The hard part of this site is that it asks for two kinds of chemistry at once. The target is a DUF3106 domain-containing protein from Pseudomonadaceae, and the surface in question is mostly helical. Greasy and aromatic side chains sit in the middle, with lysine, arginine and glutamate close around them. A binder has to cover the greasy part without burying a charge that has no partner. Everything below, structures and outcomes alike, comes from computation; nobody has measured binding here.

Target sequence: MSAWNLALRPADERQAMEDEKARLFEFWQLNLDRAKAEAAKILSEKDRRKSKWKDWAHEQIAALSPPEYQEMVRREIER

The binder is an 81-residue helical miniprotein. Starting binder, the first template: NNLSKKTREGLKKLKVVEDIIDEAVKEAKGDEDKAVEIALKRLLKFIPDREELRFHLDFLAFAYPDDPNYSVVKRLIKSLN

In silico complex, binder last:
């Protein structure tokens, strides 16, 4: 069953699920530019840090909050 | 319910993206290669800007990793690179 087609969910759950979907989508719209800038900053250290970059980048990502923003930055780095 | 116009318009596009993917998978009758081909053509017709289309696909992959069409979404993202 589709997870993103909320019309298929029980009627008593739909509005809350729609509200959470909208909240998360708005969060992504509002934070995408910032996440891209953060990812670019982390990626810019790659040449300087060489083999140490990967562990260092993981530490930088792990320090980010909230979890949604951290995941946005991770995905931007791993594109 | 104080969503901006940008968010409301983005959510409307997201629904169309979802529907295109679901319909493509249905038409492909379980052939994932065919589903990706059908969906990609229709998605690019609807959202020609590849970065905008990628934003919607990335959101679906993040928000709904347990959707049965997750693998199709991942392949669509790869195809936009």
């Amino acid at each position: 069953m589709s997870a993103w087609n909320l019309a298929l969910r029980p009627a008593d759950e739909r509005q809350a699920m729609e509200d959470e979907k909208a909240r998360l989508f708005e969060f992504w719209q509002l934070n995408l530019d910032r996440a891209k800038a953060e990812a670019a900053k982390i990626l810019s250290e790659k040449d300087r840090r060489k083999s140490k970059w990967k562990d260092w980048a993981h530490e930088q990502i792990a320090a980010l909050s909230p979890p949604e923003y951290q995941e946005m930055v991770r995905r931007e780095i791993e594109r | 319910n104080n969503l901006s116009k940008k968010t409301r318009e983005g959510l409307k596009k997201l629904k169309v993206v979802e529907d295109i993917i679901d319909e493509a998978v249905k038409e492909a009758k379980g052939d994932e290669d065919k589903a990706v081909e059908i969906a990609l053509k229709r998605l690019l017709k609807f959202i020609p800007d590849r970065e905008e289309l990628r934003f919607h696909l990335d959101f679906l992959a993040f928000a709904y990793p347990d959707d049965p069409n997750y693998s199709v979404v991942k392949r669509l993202i790869k195809s936009l690179n």

In the starting model, the binder's Phe55, Phe59 and Phe62 cover the target's Leu24, Phe25 and Trp28. Leu11 and Leu14 add to the greasy contact, and binder residues around Asp22, Tyr64 and Asp67 hold the target's N-terminal stretch near Trp4. Each mutant below is compared with the template of the moment.

The first mutant carries two mutations, Thr7 to Tyr and Ala61 to Arg. Thr7, on the first helix, sits against the target's Glu26 and hydrogen-bonds to Gln29; Ala61, on the third, only grazes Arg75. The pair is predicted to impair binding, so the template stays. Tyr7 gains contact with Leu30 but loses the hydrogen bond, while Arg61 lies against Arg75, positive beside positive. Either change could contribute, and the pair can't be split.

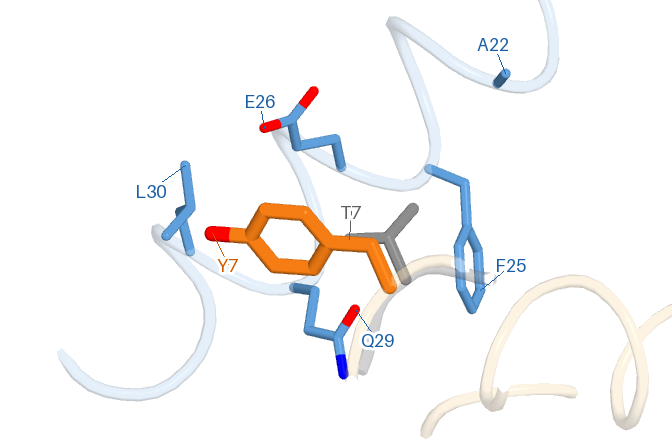
Thr7 to Tyr and Ala61 to Arg, with the old side chains in gray, the new ones in orange and the target's Ala22, Phe25, Glu26, Gln29 and Leu30 in blue. Here and below, any dashes link polar atoms that lie close in one sampled model; a bond that most other predictions lack is treated as absent in the text.

Next is Asp22 to Gln, also on the first helix. Asp22 hydrogen-bonds to the target's Trp4 and rests against it. Predicted affinity decreases, and the template is kept. Gln22 still touches Trp4 but no longer hydrogen-bonds to it. Losing that polar contact is a plausible reason.

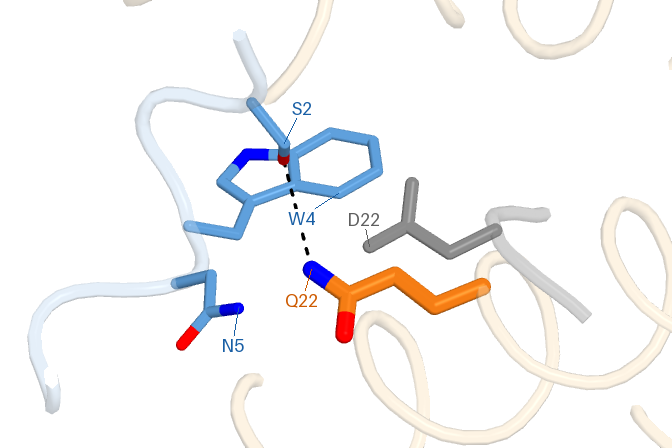
Asp22 to Gln, shown with the target's Ser2, Trp4 and Asn5.

Asp67 to Glu keeps the charge and lengthens the side chain. This loop residue hydrogen-bonds to the target's Ser2 and to the backbone of Ala3 and Trp4. The mutation is predicted to be harmless, with no real change, so the template stands. Glu67 holds on to the Ala3 backbone but drops the other hydrogen bonds, while Asp22 picks one up with Ser2. Keeping the acid may be enough here.

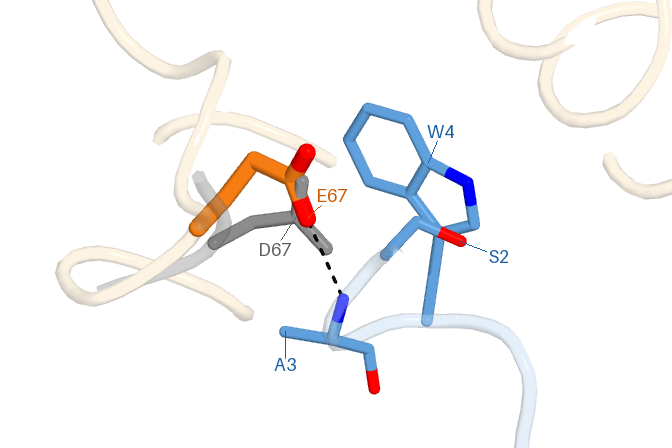
Asp67 to Glu, shown with the target's Ser2, Ala3 and Trp4.

The next mutant combines Glu18 to Met with His56 to Tyr. Glu18 forms a salt bridge with the target's Lys21 and touches Trp4; His56, on the third helix, touches Phe25. By the model, the double mutant is about as likely to bind as the template, which therefore stays. Met18 gives up the salt bridge, though it still touches Trp4 and its backbone now hydrogen-bonds there. Tyr56 stays on Phe25, one aromatic ring replacing another. A loss at one position could be hiding a gain at the other.

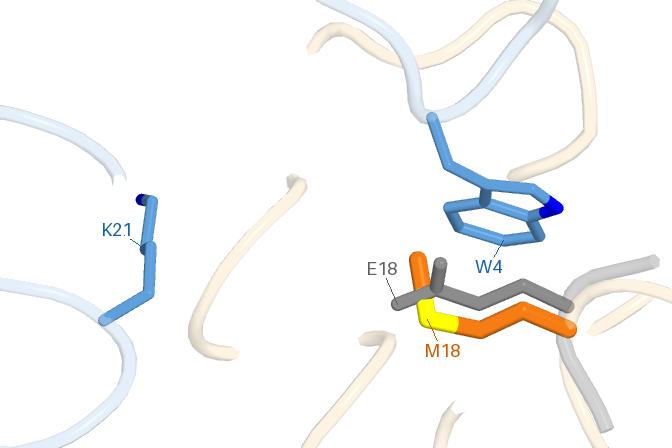
Glu18 to Met and His56 to Tyr, shown with the target's Trp4 and Lys21.

Ser4 to Arg tests the loop before the first helix, where Ser4 makes only slight contact with the target's Glu26. The modelled interaction is essentially unchanged, and the template is not replaced. An arginine near a glutamate sounds promising, but Arg4 finds no lasting contact with the target, which fits the flat result.

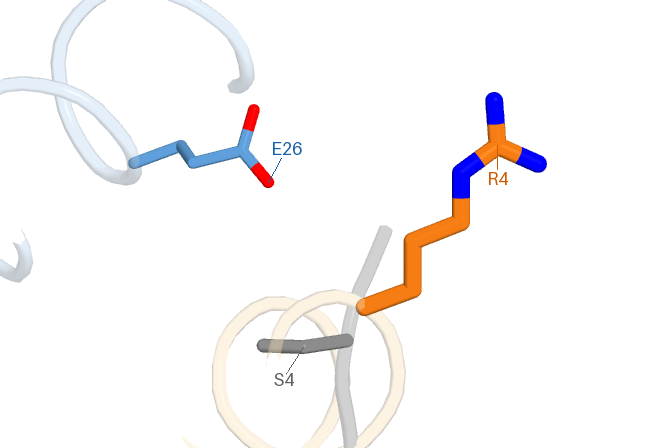
Ser4 to Arg, shown with the target's Glu26.

Gly10 to Leu puts a greasy side chain on the first helix, where glycine just brushes the target's Phe25 and Gln29. The mutant is less likely to bind, by the model, and the template is retained. Leu10 does make fuller contact with both residues, so the contacts don't explain the drop. The backbone hydrogen bond from Lys6 to Gln29 also disappears, but that is no proof of cause.

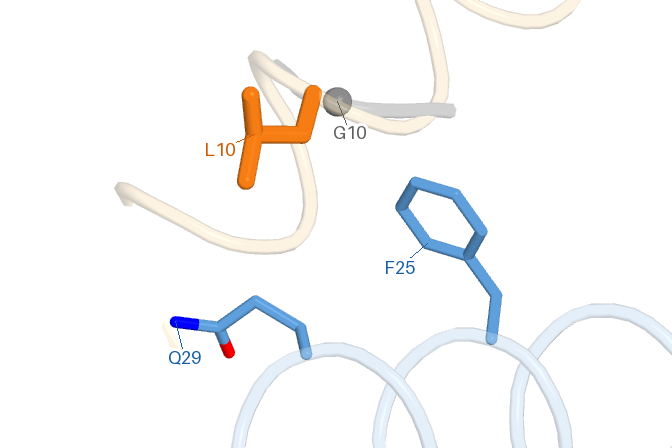
Gly10 to Leu, shown with the target's Phe25 and Gln29.

With Tyr64 to Leu, an aromatic loop residue that touches the target's Ala3, Trp4 and Lys21 becomes a smaller, purely greasy one. The mutation is predicted to be harmful, and the template remains as it was. Leu64 keeps only Trp4, and Asp22 loses its hydrogen bond to the same tryptophan. The likely reason is that leucine is too small to replace the broad tyrosine ring.

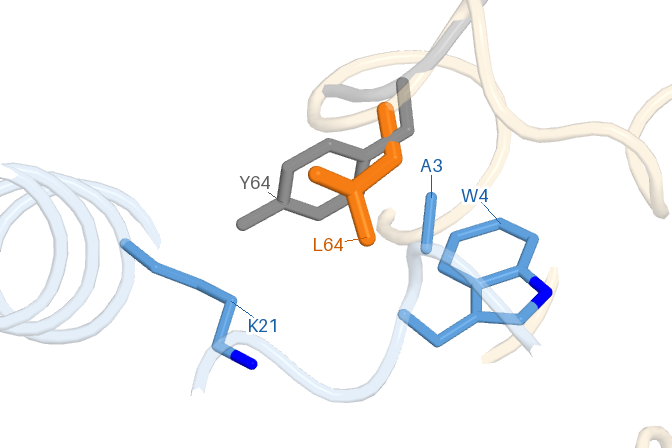
Tyr64 to Leu, shown with the target's Ala3, Trp4 and Lys21.

Asn69 to Trp goes the other way, placing a large aromatic in the loop where Asn69 touches the target's Trp4. Predicted affinity barely moves, so the template carries on. Despite its size, Trp69 has less hold on Trp4 than asparagine did. Bulk probably adds little when it doesn't settle on the target.

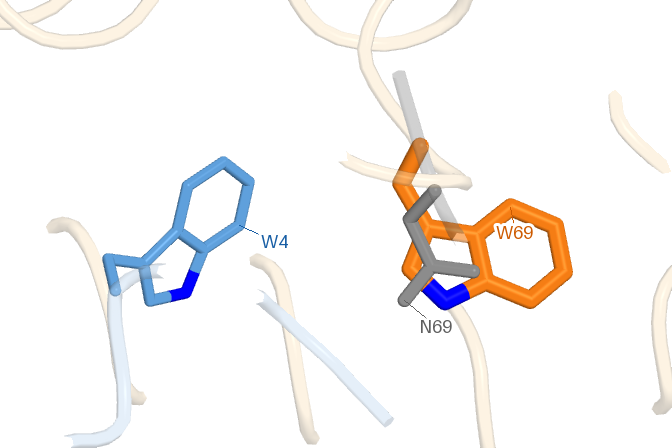
Asn69 to Trp, shown with the target's Trp4.

Asp22 comes up again, this time as Asp22 to Arg. As before, the template's aspartate hydrogen-bonds to the target's Trp4 and lies against it. The modelled interaction gets weaker, and the mutant is set aside. Arg22 has no steady contact with the target at all. Like glutamine, it loses the hydrogen bond to Trp4, which is the simplest explanation for both results.

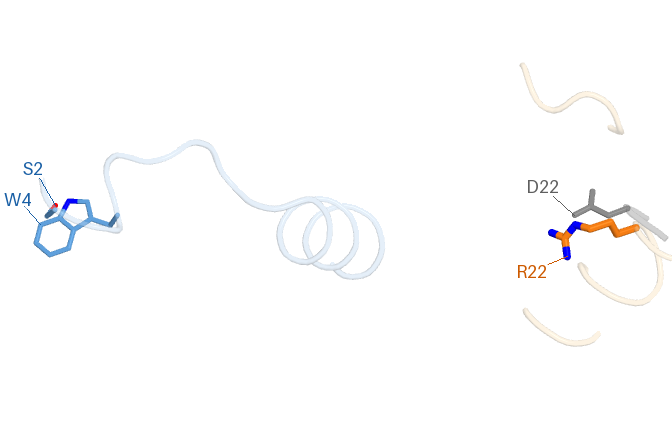
Asp22 to Arg, shown with the target's Ser2 and Trp4.

Glu51 to Ser removes an acid from the third helix, where Glu51 forms a salt bridge with the target's Arg79. This is predicted to be neutral, and the template stays put. Ser51 touches nothing steadily, so the salt bridge is gone at no visible cost. Perhaps it contributes little because it sits at the rim.

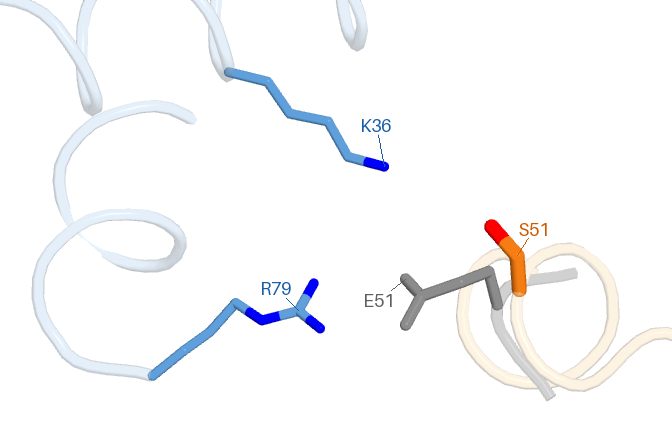
Glu51 to Ser, shown with the target's Lys36 and Arg79.

Two neighbors on the fourth helix change together: Val73 to Asn and Lys74 to Glu. Val73 touches the target's Trp4, while Lys74 sits near Arg75, two positive charges side by side. The pair is predicted to improve binding, and this mutant becomes the new template. Asn73 still touches Trp4, and Glu74 now forms a salt bridge with Arg75. Turning a repulsion into an attraction is the likely reason, though Asn73 came along and can't be ruled out.

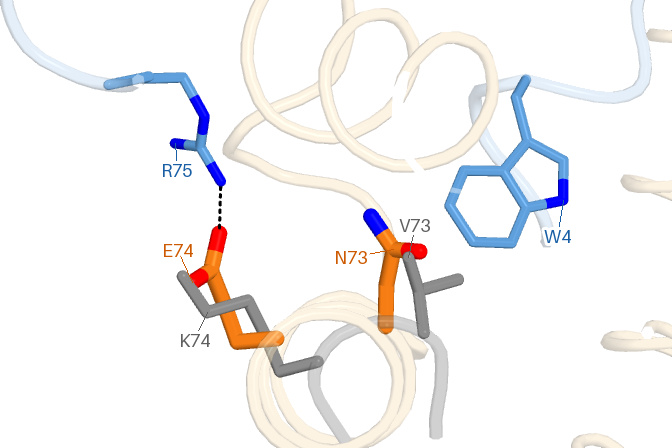
Val73 to Asn and Lys74 to Glu, shown with the target's Trp4 and Arg75.

On that template, Phe62 to Trp enlarges an aromatic in the third helix. Phe62 lies against the target's Leu24, Trp28, Glu68 and Glu71. Predicted affinity increases, and the template now carries Trp62 as well. Trp62 keeps those contacts, adds Phe27, Met72 and Arg75, and hydrogen-bonds to the backbone of Glu68. A larger ring with a polar NH plausibly suits this mixed surface. Glu18 and Ile21 lose their contact with Trp4 in the same model.

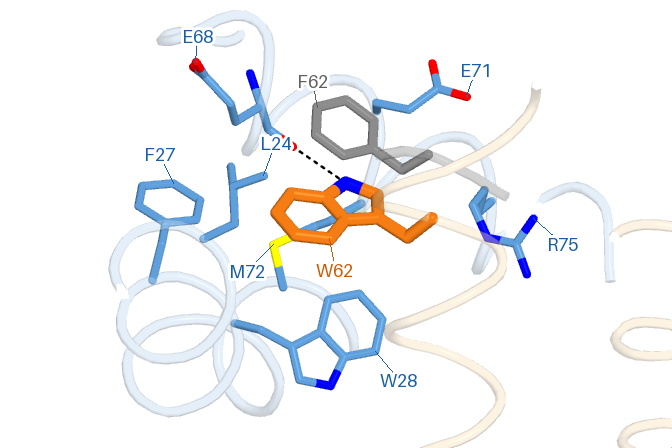
Phe62 to Trp, shown with the target's Leu24, Phe27, Trp28, Glu68, Glu71, Met72 and Arg75.

Asp58 to Ala and Ala63 to Trp come as a pair on the third helix. In the current template, Asp58 forms salt bridges with the target's Arg75 and Arg79 and touches Trp28; Ala63 hardly reaches Leu24. The mutant is predicted to bind about as well as the template, which is kept. Ala58 retains only Trp28, while Trp63 covers Glu20, Lys21 and Leu24. Lost charge pairing and added aromatic contact may cancel out, but the pair can't show that.

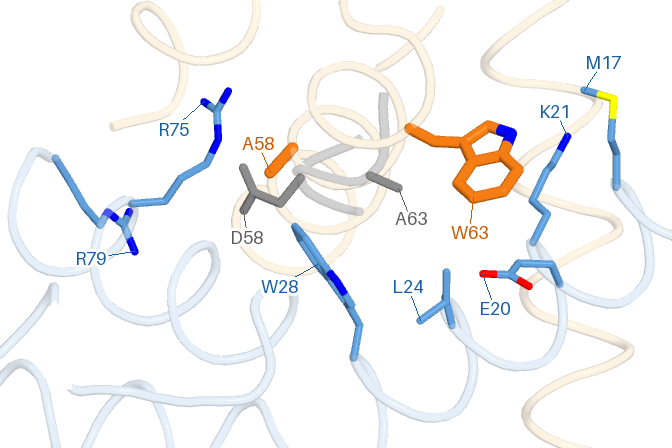
Asp58 to Ala and Ala63 to Trp, shown with the target's Met17, Glu20, Lys21, Leu24, Trp28, Arg75 and Arg79.

Leu3 to Ile is a subtle swap in the leading loop, where Leu3 rests on the target's Ala22. It is predicted to be harmless, and the template does not change. Ile3 makes only light contact with Ala22 and Glu26. The two side chains are equally greasy and alike in size, which fits the small effect.

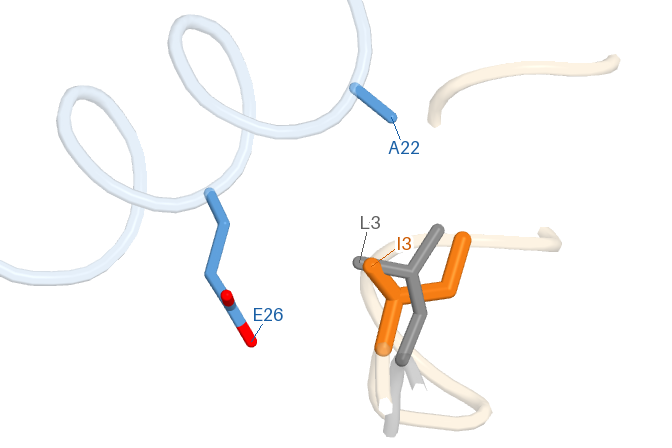
Leu3 to Ile, shown with the target's Ala22 and Glu26.

Lys6 to Thr changes a first-helix residue whose backbone, not its side chain, hydrogen-bonds to the target's Gln29. By the model, binding is neither more nor less likely, so the template holds. Thr6 loses that hydrogen bond and only skims Gln29. This contact seems dispensable, and the lysine side chain had no listed role to lose.

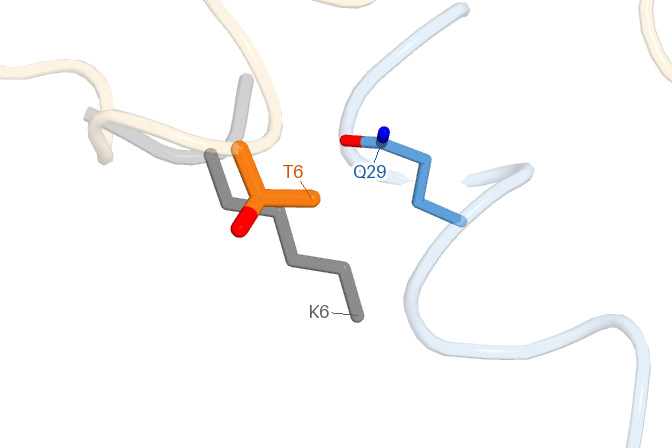
Lys6 to Thr, shown with the target's Gln29.

Leu14 to Met swaps one greasy side chain for another on the first helix, where Leu14 touches the target's Lys21 and Phe25. The modelled interaction stays level, and the template is unchanged. Met14 keeps Phe25 and lets go of Lys21, while Leu11 picks Lys21 up. Retaining a greasy contact on Phe25 probably accounts for the tolerance.

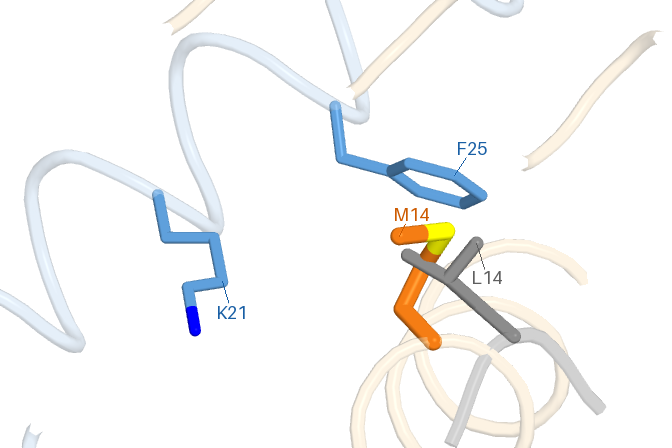
Leu14 to Met, shown with the target's Lys21 and Phe25.

The best design overall is therefore the starting binder with Phe62 to Trp, Val73 to Asn and Lys74 to Glu. It is predicted to be far better than the start, with a confidently modelled interface. Final binder: NNLSKKTREGLKKLKVVEDIIDEAVKEAKGDEDKAVEIALKRLLKFIPDREELRFHLDFLAWAYPDDPNYSVNERLIKSLN

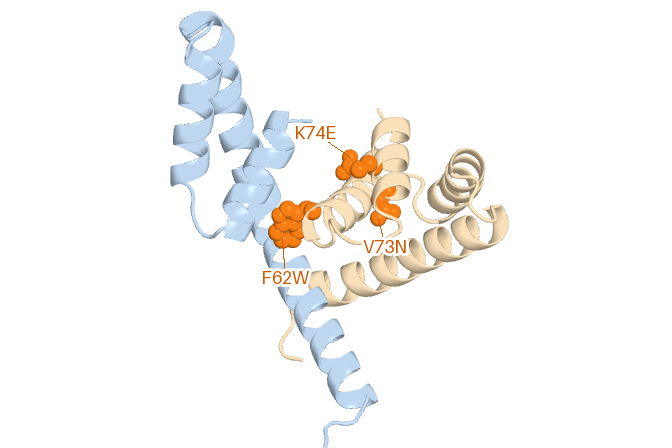
The whole final complex, with the target in pale blue, the binder in pale orange and the side chains that differ from the start as orange spheres.

So what does this target want? The predictions favor a greasy, aromatic core on the third helix. Phe55 and Phe59 cover the target's Phe25 and Trp28, though neither was varied, so their importance is inferred from contacts alone. At position 62, a large aromatic that reaches from Leu24 to Arg75 is favored, with Trp ahead of Phe. On the first helix, position 14 wants something greasy against Phe25, and Leu or Met will do.

Around that core, the predictions favor acids facing the target's arginines. Glu74 beside Arg75 is the best supported, with the caveat that it arrived with Asn73. Asp58 also pairs with Arg75 and Arg79, but its value was never isolated, and Glu51 looks optional.

Near the target's N-terminal stretch, the predictions favor keeping Asp22 and Tyr64. Both were tested before Trp62 arrived, and the final model shows less contact with Trp4, so their role there may differ. Position 67 tolerates either acid.

As for what to avoid, leucine at position 10 is predicted to hurt even though it adds contact. Placing a positive charge near Arg75 also looks unwise, though the evidence comes from paired mutations. Finally, a bigger side chain is favored only where it settles on the target: Trp62 does, and Trp69 does not.